# Reshaping an antibody against a Pyrobaculum protein

The surface this antibody covered combined helices rich in charged side chains, hydrophobic residues on neighboring strands, and a short loop. It belonged to a Pyrobaculum protein annotated as "Conserved within P. aerophilum", and the sequence here may be just one domain of it.

Target: MELYFAFKKDPPKEWEGITGVKAVRADQLSSIEGKFVVVVGDRELAERLRVGYLSEEEAQEFLEFLKRKLAGQAQ

Starting antibody Fv: VH: QITLKESGPTLVKPTQTLTLTCTFSGFSLDTDLVRVSWIRQPPGKALEWLASINWFGGPRNNPSLKSRLTVTKDTSKNQVVLTMTNMDPVDTATYYCARSTVAGRAYYAFDVWGQGTLVTVSS VL: DIQMTQSPSSLSTSVGDRVTITCRASQGIYSSLAWYQQKPGKAPKLLIYAADDLESGVASRFSGSGSGTDFTFTISSLQPEDVATYFCQQTYDSPYTFGQGTKLEIK

Predicted structure:
Amino acid sequence: MELYFAFKKDPPKEWEGITGVKAVRADQLSSIEGKFVVVVGDRELAERLRVGYLSEEEAQEFLEFLKRKLAGQAQ
Amino acid sequence: QITLKESGPTLVKPTQTLTLTCTFSGFSLDTDLVRVSWIRQPPGKALEWLASINWFGGPRNNPSLKSRLTVTKDTSKNQVVLTMTNMDPVDTATYYCARSTVAGRAYYAFDVWGQGTLVTVSS
Amino acid sequence: DIQMTQSPSSLSTSVGDRVTITCRASQGIYSSLAWYQQKPGKAPKLLIYAADDLESGVASRFSGSGSGTDFTFTISSLQPEDVATYFCQQTYDSPYTFGQGTKLEIK
Repeated sequence: MELYFAFKKDPPKEWEGITGVKAVRADQLSSIEGKFVVVVGDRELAERLRVGYLSEEEAQEFLEFLKRKLAGQAQ
Repeated sequence: QITLKESGPTLVKPTQTLTLTCTFSGFSLDTDLVRVSWIRQPPGKALEWLASINWFGGPRNNPSLKSRLTVTKDTSKNQVVLTMTNMDPVDTATYYCARSTVAGRAYYAFDVWGQGTLVTVSS
Repeated sequence: DIQMTQSPSSLSTSVGDRVTITCRASQGIYSSLAWYQQKPGKAPKLLIYAADDLESGVASRFSGSGSGTDFTFTISSLQPEDVATYFCQQTYDSPYTFGQGTKLEIK
């Protein structure tokens, strides 16, 4: 099951190329089946799609955590 | 089977610092998209959310208590620790730790709770 | 802070009756609301999240509805084991506040 972070608009560029997650626009998801979807920063969108939610601040913390973990592995 | 259990002193004196430990099993703060939270309930009163912490970020504290609360985690021991300074008799309550997950739509809804520990603040 | 007001504060009714408890938020919270059951001396148990989603393992006689500011919790046919205090909680914004509770008893 793949982890998707869905945004109302274009995902911020810093989300590109992060191993283990996919950042997409919510309107570009054809289906949520087989996917673990979290909407960032938009409660109404998360509720309309009936998927998970993280605030922008929480999502940023997650991104920073992943970057540190990947940088540590590269060493 | 997911479990959480609170441990620490049951009696503290006014002005002392309370330290409570939540020990959990059946999930990991290292690999799961979950939060561990502290919630308290004074006898006969409503529940009050105190603070939360997740594996990829820092704590979130109730603003009314922010300067008194410190929450830390030790993912290798499956523990979350609450420290609350300057205890007062009004802080007498049952203290719970609880889990919430971001899987599905359960943001900050607490799906598993510890049994709770009563902390009495008395001179 | 978002205030959560429950009604009624207590309720006494008969086995088999339909029970309705309401919860009102002081501002719009979309469907970001949970319902809990708490029996004396026990921790709360999550019954419903996101206003209308039934938690896994919870009996189908429990249901929730509403969005915005007005929410309803229903037990379709009261059972003896449903004697407890019921709480709503908003999950929209910090601090994640709880209602004061509704004590449910059987006549």

All structures were computed, and each effect on binding was judged from a model's assessment of the interface, with nothing measured. Residues are numbered sequentially along each chain, with antibody positions marked heavy or light. Each mutant was made from and compared with the baseline, the best design up to that point.

## 1. Heavy R60N + Y107N

The predicted effect of heavy R60N + Y107N was strongly negative. Heavy R60 had formed a salt bridge with target E61, while heavy Y107 had rested against target R43, Y53 and E58, hydrogen bonding to the last. The shorter asparagines managed only a faint contact between heavy N107 and target Y53. Heavy F56 also lost its packing against target L54, F62 and F65.

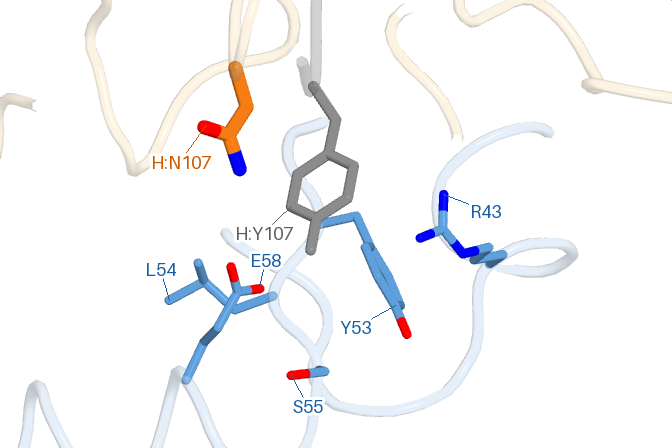
Heavy Y107N, with the old side chain gray, the new one orange, and target R43, Y53, L54, S55 and E58 blue. Dashes in these pictures mark polar contacts in a single prediction; the discussion ignores those that don't recur across predictions.

## 2. Heavy N54D + R105K + light T91Y

Heavy N54D + R105K + light T91Y had a large negative predicted effect. Originally, heavy N54 grazed target E58, heavy R105 lay against target R50 and V51, and the light T91 backbone hydrogen bonded to target R43. The mutant could not be placed reliably, so its contacts were unknown. An aspartate near target E58 may have been repelled.

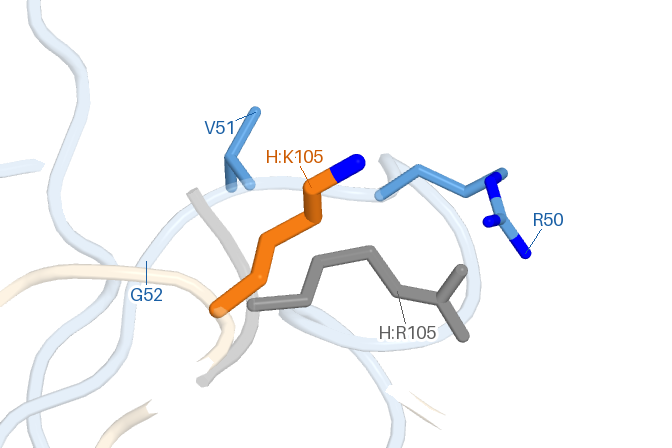
Heavy R105K beside target R50, V51 and G52.

## 3. Heavy D30E + W55F

For heavy D30E + W55F, the predicted effect was positive, and this mutant became the baseline. Neither acid at heavy 30 held a steady contact, and the smaller ring at heavy 55 still met target F65. Elsewhere, heavy A103 gained packing against target V38, while heavy F56 and V102 lost theirs against target L54. The loops may have settled differently, but the contacts offered no clear explanation.

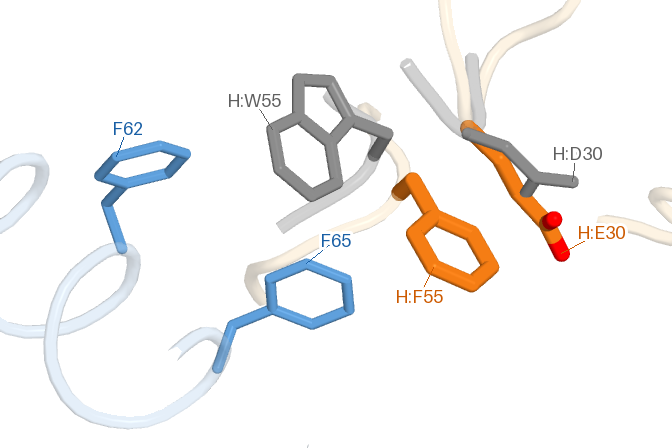
Heavy W55F + D30E with target F62 and F65.

## 4. Heavy R35K + light T91N

Heavy R35K + light T91N came out strongly negative in the prediction. Lysine kept the salt bridge to target E58, and asparagine kept the backbone hydrogen bond to target R43. Heavy A103 lost its packing against target V38, but that alone hardly explained so large a drop.

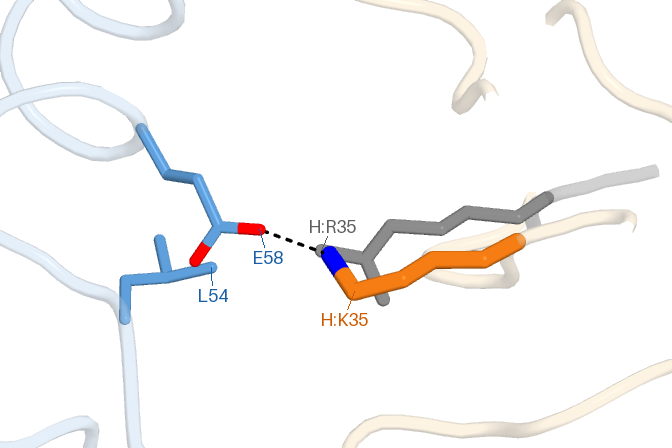
Heavy R35K near target L54 and E58.

## 5. Heavy F56Y + A103F + Y107K

A positive predicted effect made heavy F56Y + A103F + Y107K the new baseline. Alanine at heavy 103 had reached only target V38 and L54. Phenylalanine spread across a hydrophobic patch formed by target L3, F5, F36, V38, L54 and F62, a natural setting for a nonpolar ring.

Heavy Y56 kept its ring against target E61, F62 and F65 and added a hydrogen bond to the target E58 backbone. Heavy K107 traded the tyrosine's contacts for a hydrogen bond to the target Y53 backbone and a salt bridge with target E58. Meanwhile, heavy R35 lost its bridge to that glutamate, and light T91 its bond to target R43. Covering the patch plausibly helped, though no replacement was tested alone.

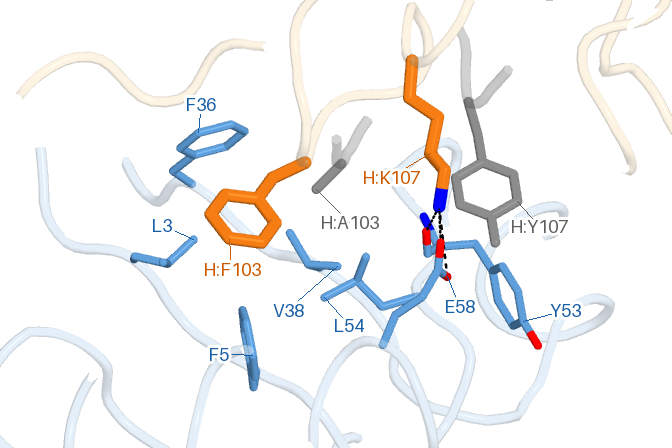
Heavy A103F + Y107K among target L3, F5, F36, V38, Y53, L54 and E58.

## 6. Heavy F55I + Y56F + F103L

The prediction for heavy F55I + Y56F + F103L was negative. Isoleucine kept target F65 but let go of F62, and removing the heavy 56 hydroxyl removed the bond to the target E58 backbone. Leucine stayed on the hydrophobic patch without reaching target F5 or F62. New packing between heavy L33 and target F62 apparently did not compensate.

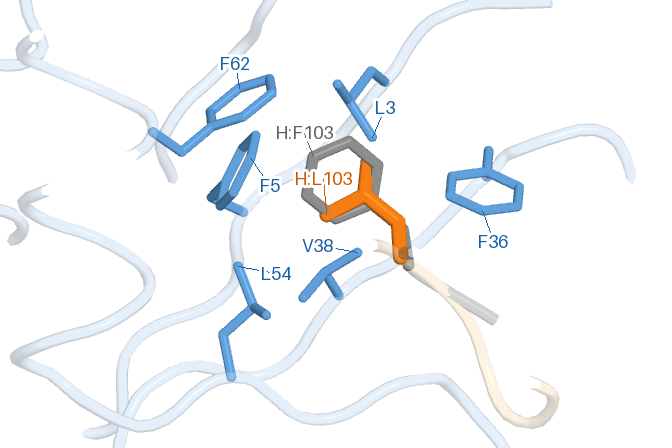
Heavy F103L with target L3, F5, F36, V38, L54 and F62.

## 7. Heavy F55E + light S32N

Heavy F55E + light S32N had a negative predicted effect. Glutamate kept contact with target F65 but lost F62, and its charge probably suited these aromatic neighbors poorly. Light S32 had skimmed target R43 and E47, whereas asparagine skimmed only R43. Heavy Y56 also lost its hydrogen bond.

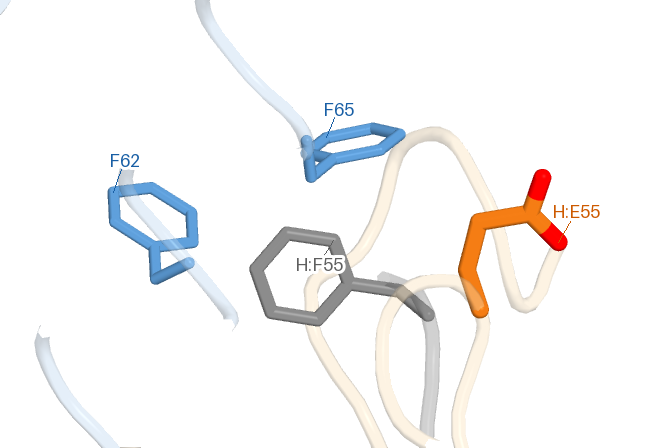
Heavy F55E beside target F62 and F65.

## 8. Heavy F55L + F103Y + light S31D

With heavy F55L + F103Y + light S31D, the predicted effect was sharply negative. Both phenylalanines had lain on hydrophobic surface, and light S31 had hydrogen bonded to target E47. No trustworthy arrangement emerged for the mutant. Possible causes included a hydroxyl buried in the nonpolar patch and an acid placed beside target E47.

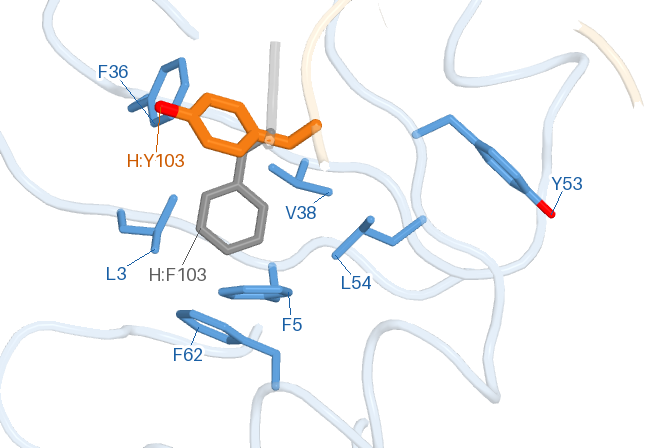
Heavy F103Y amid target L3, F5, F36, V38, Y53, L54 and F62.

## 9. Heavy Y56F + G104S

Heavy Y56F + G104S was predicted to be roughly neutral, so the baseline stayed. Phenylalanine retained the packing against target E61, F62 and F65 without the hydrogen bond, and serine, like glycine, only brushed target F36 and G52. Heavy K107 lost its links to target Y53 and E58, suggesting that these polar contacts were dispensable here.

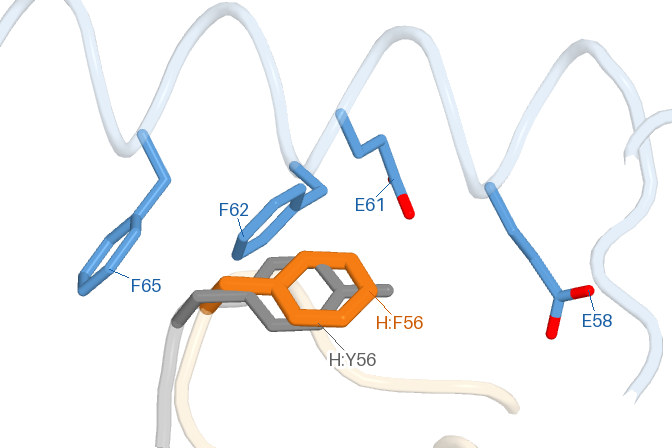
Heavy Y56F with target E58, E61, F62 and F65.

## 10. Heavy F103W + light Y30H

The predicted effect was negative for heavy F103W + light Y30H. Tryptophan touched the same hydrophobic residues as phenylalanine, and histidine matched tyrosine's contacts with target R43, E44 and E47. The contacts therefore left the decline unexplained.

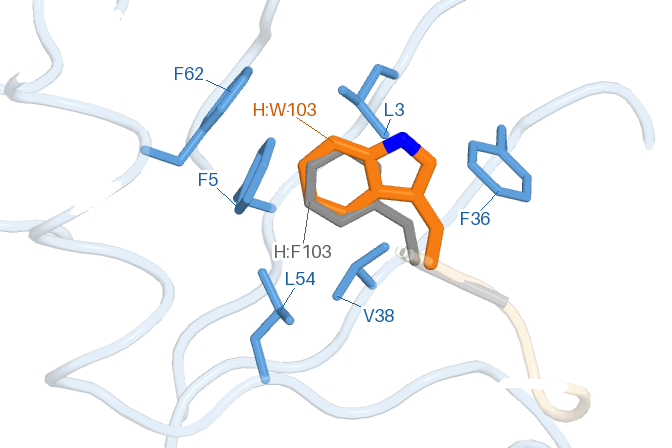
Heavy F103W against target L3, F5, F36, V38, L54 and F62.

## 11. Heavy K107L + light Y30H

Heavy K107L + light Y30H left the prediction essentially unchanged and was not kept. Leucine gave up lysine's hydrogen bond and salt bridge and merely grazed target Y53, while histidine again preserved tyrosine's contacts. Since light Y30H was tolerated here, the bulky tryptophan looked the likelier problem in mutant 10.

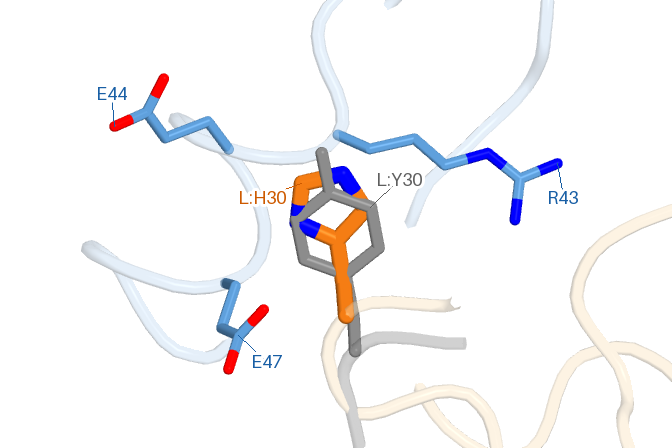
Light Y30H alongside target R43, E44 and E47.

## 12. Heavy Y56F + F103G + light Y30S

A large negative predicted effect followed heavy Y56F + F103G + light Y30S. The replacements removed the hydroxyl bonded to target E58, the ring covering the hydrophobic patch, and the ring against target R43, E44 and E47. Leaving the patch bare was a plausible cause, but the modelled complex was too uncertain to show new contacts.

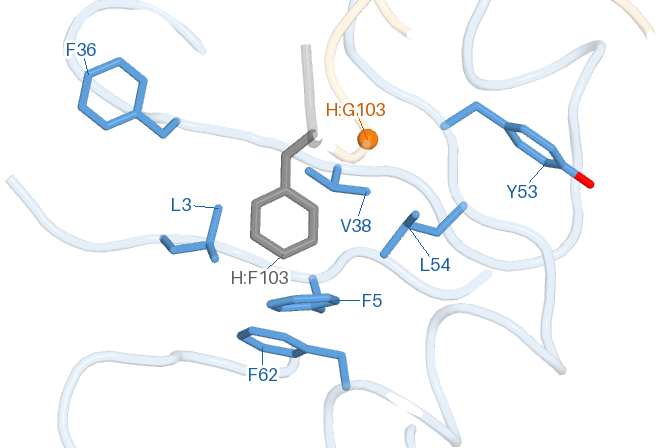
Heavy F103G with target L3, F5, F36, V38, Y53, L54 and F62.

## 13. Heavy Y56N + R60Y + light S31L

Heavy Y56N + R60Y + light S31L drew a strongly negative prediction. Asparagine lost the ring's packing and the hydrogen bond, making only glancing contact with target E61 and R68. Heavy Y60 could not replace the salt bridge to target E61, and light L31 leaned on target E47 instead of hydrogen bonding to it. Heavy F55 also left target F62. New contacts from heavy L33 to target F62 and F65, and from heavy Y108 to target E58, were evidently insufficient.

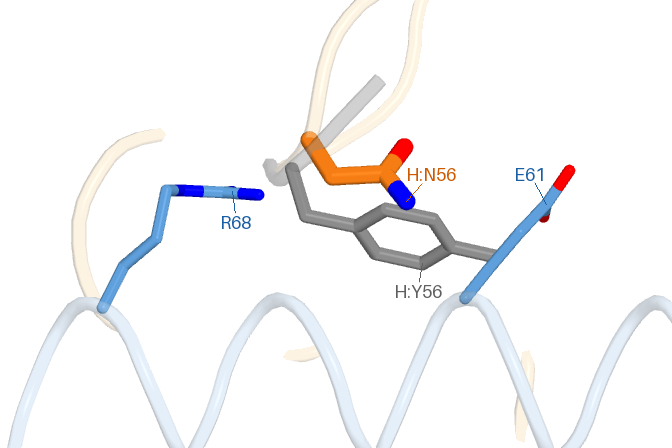
Heavy Y56N near target E61 and R68, with the old antibody overlaid on the new pose.

## 14. Heavy Y56F + G104K + light D53K

The predicted effect of heavy Y56F + G104K + light D53K was steeply negative, with no dependable placement of the antibody. Light D53 had formed a salt bridge with target R50, so reversing its charge may have caused repulsion. Lysine may also have fitted badly where glycine had brushed target F36 and G52. Heavy Y56F, tolerated in mutant 9, was less suspect.

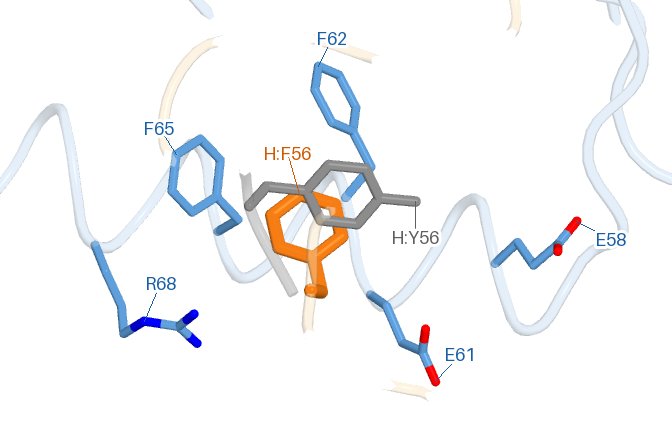
Heavy Y56F beside target E58, E61, F62, F65 and R68.

## 15. Heavy F103L + G104W

For heavy F103L + G104W, the prediction was strongly negative. Leucine held target L3, V38 and L54 but surrendered F5, F36 and F62. Tryptophan packed against target F36, which glycine had hardly reached, yet its bulk may have disturbed the loop's fit. Heavy Y56 lost its hydrogen bond too.

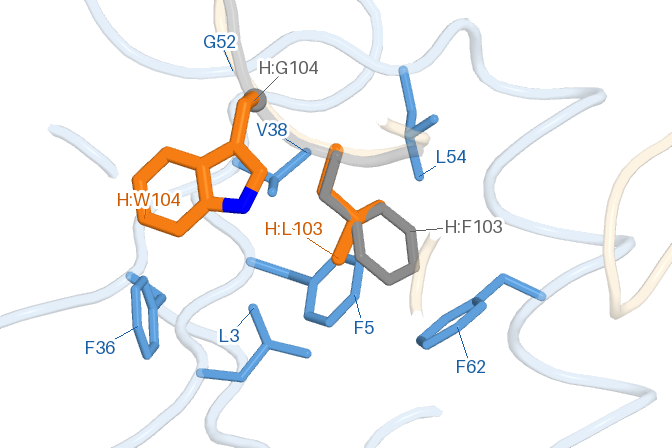
Heavy F103L + G104W with target L3, F5, F36, V38, G52, L54 and F62.

## 16. Heavy T101P + G104T

Heavy T101P + G104T had a positive predicted effect and became the baseline. Threonine at heavy 104 turned a marginal contact with target F36 into packing, with much less bulk than tryptophan. Heavy 101 made no lasting target contact before or after, though proline may have stiffened the loop. Either replacement, or both, could have been responsible.

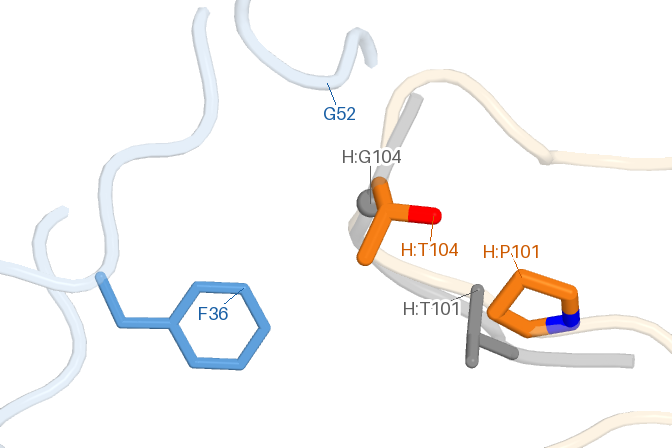
Heavy G104T + T101P with target F36 and G52.

## 17. Heavy F103D + light D53Q

The predicted effect was strongly negative for heavy F103D + light D53Q. Aspartate retained only target V38 from the hydrophobic patch, where burying a charge would likely be costly. Glutamine reduced the salt bridge with target R50 to a faint touch. Also lost were the links from heavy E30 to target K69, heavy Y56 to target E58, and heavy T104 to target F36.

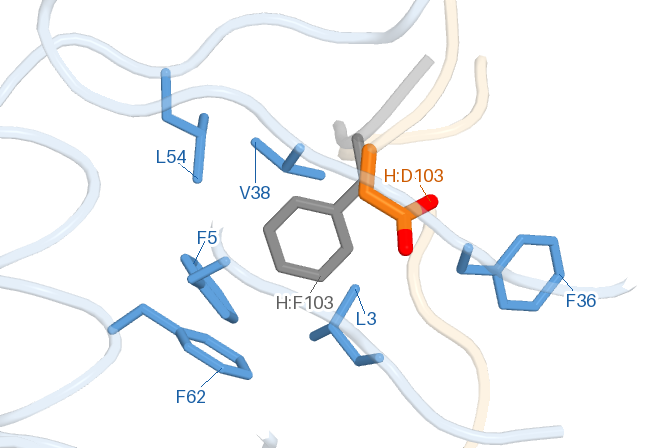
Heavy F103D among target L3, F5, F36, V38, L54 and F62.

## The resulting design

Mutant 16 was the best overall, with a confidently modelled interface and a strongly positive predicted effect relative to the start. It carried heavy D30E + W55F + F56Y + T101P + A103F + G104T + Y107K and an unchanged light chain.

Final design: VH: QITLKESGPTLVKPTQTLTLTCTFSGFSLETDLVRVSWIRQPPGKALEWLASINFYGGPRNNPSLKSRLTVTKDTSKNQVVLTMTNMDPVDTATYYCARSPVFTRAKYAFDVWGQGTLVTVSS VL: DIQMTQSPSSLSTSVGDRVTITCRASQGIYSSLAWYQQKPGKAPKLLIYAADDLESGVASRFSGSGSGTDFTFTISSLQPEDVATYFCQQTYDSPYTFGQGTKLEIK

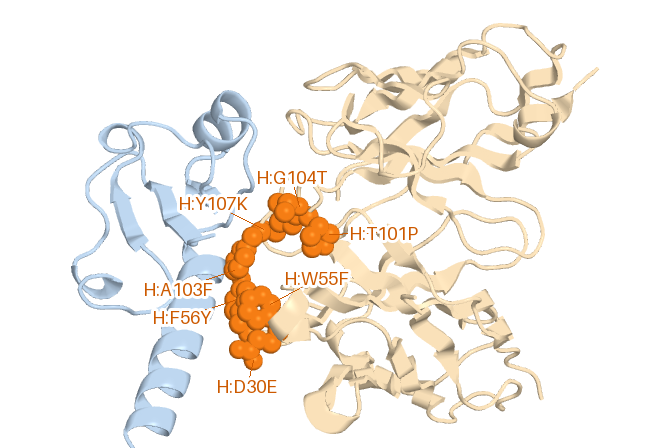
The final complex, with the target pale blue, the antibody pale orange, and side chains that differ from the start as orange spheres.

## What this target wants from a binder

Because replacements came in groups, preferences at single positions remained inferences. The predictions favored an aromatic center: phenylalanine at heavy 103 on target L3, F5, F36, V38, L54 and F62, with rings at heavy 55 and 56 against target F62 and F65. Beside it, they favored a compact threonine at heavy 104, paired with proline at heavy 101.

Around that center, the favored design matched charges: heavy R60 with target E61, heavy E30 with target K69, and light D52 and D53 with target R50. Light S31 hydrogen bonded to target E47, and light Y30 and Y92 lay against target R43. The heavy 56 hydroxyl and heavy 107 charge appeared more negotiable.

The predictions disfavored mutants that shrank, enlarged or added polarity to heavy F103, removed the ring at heavy 55 or 56, put a large residue at heavy 104, or gave up the salt bridges of heavy R60 or light D53.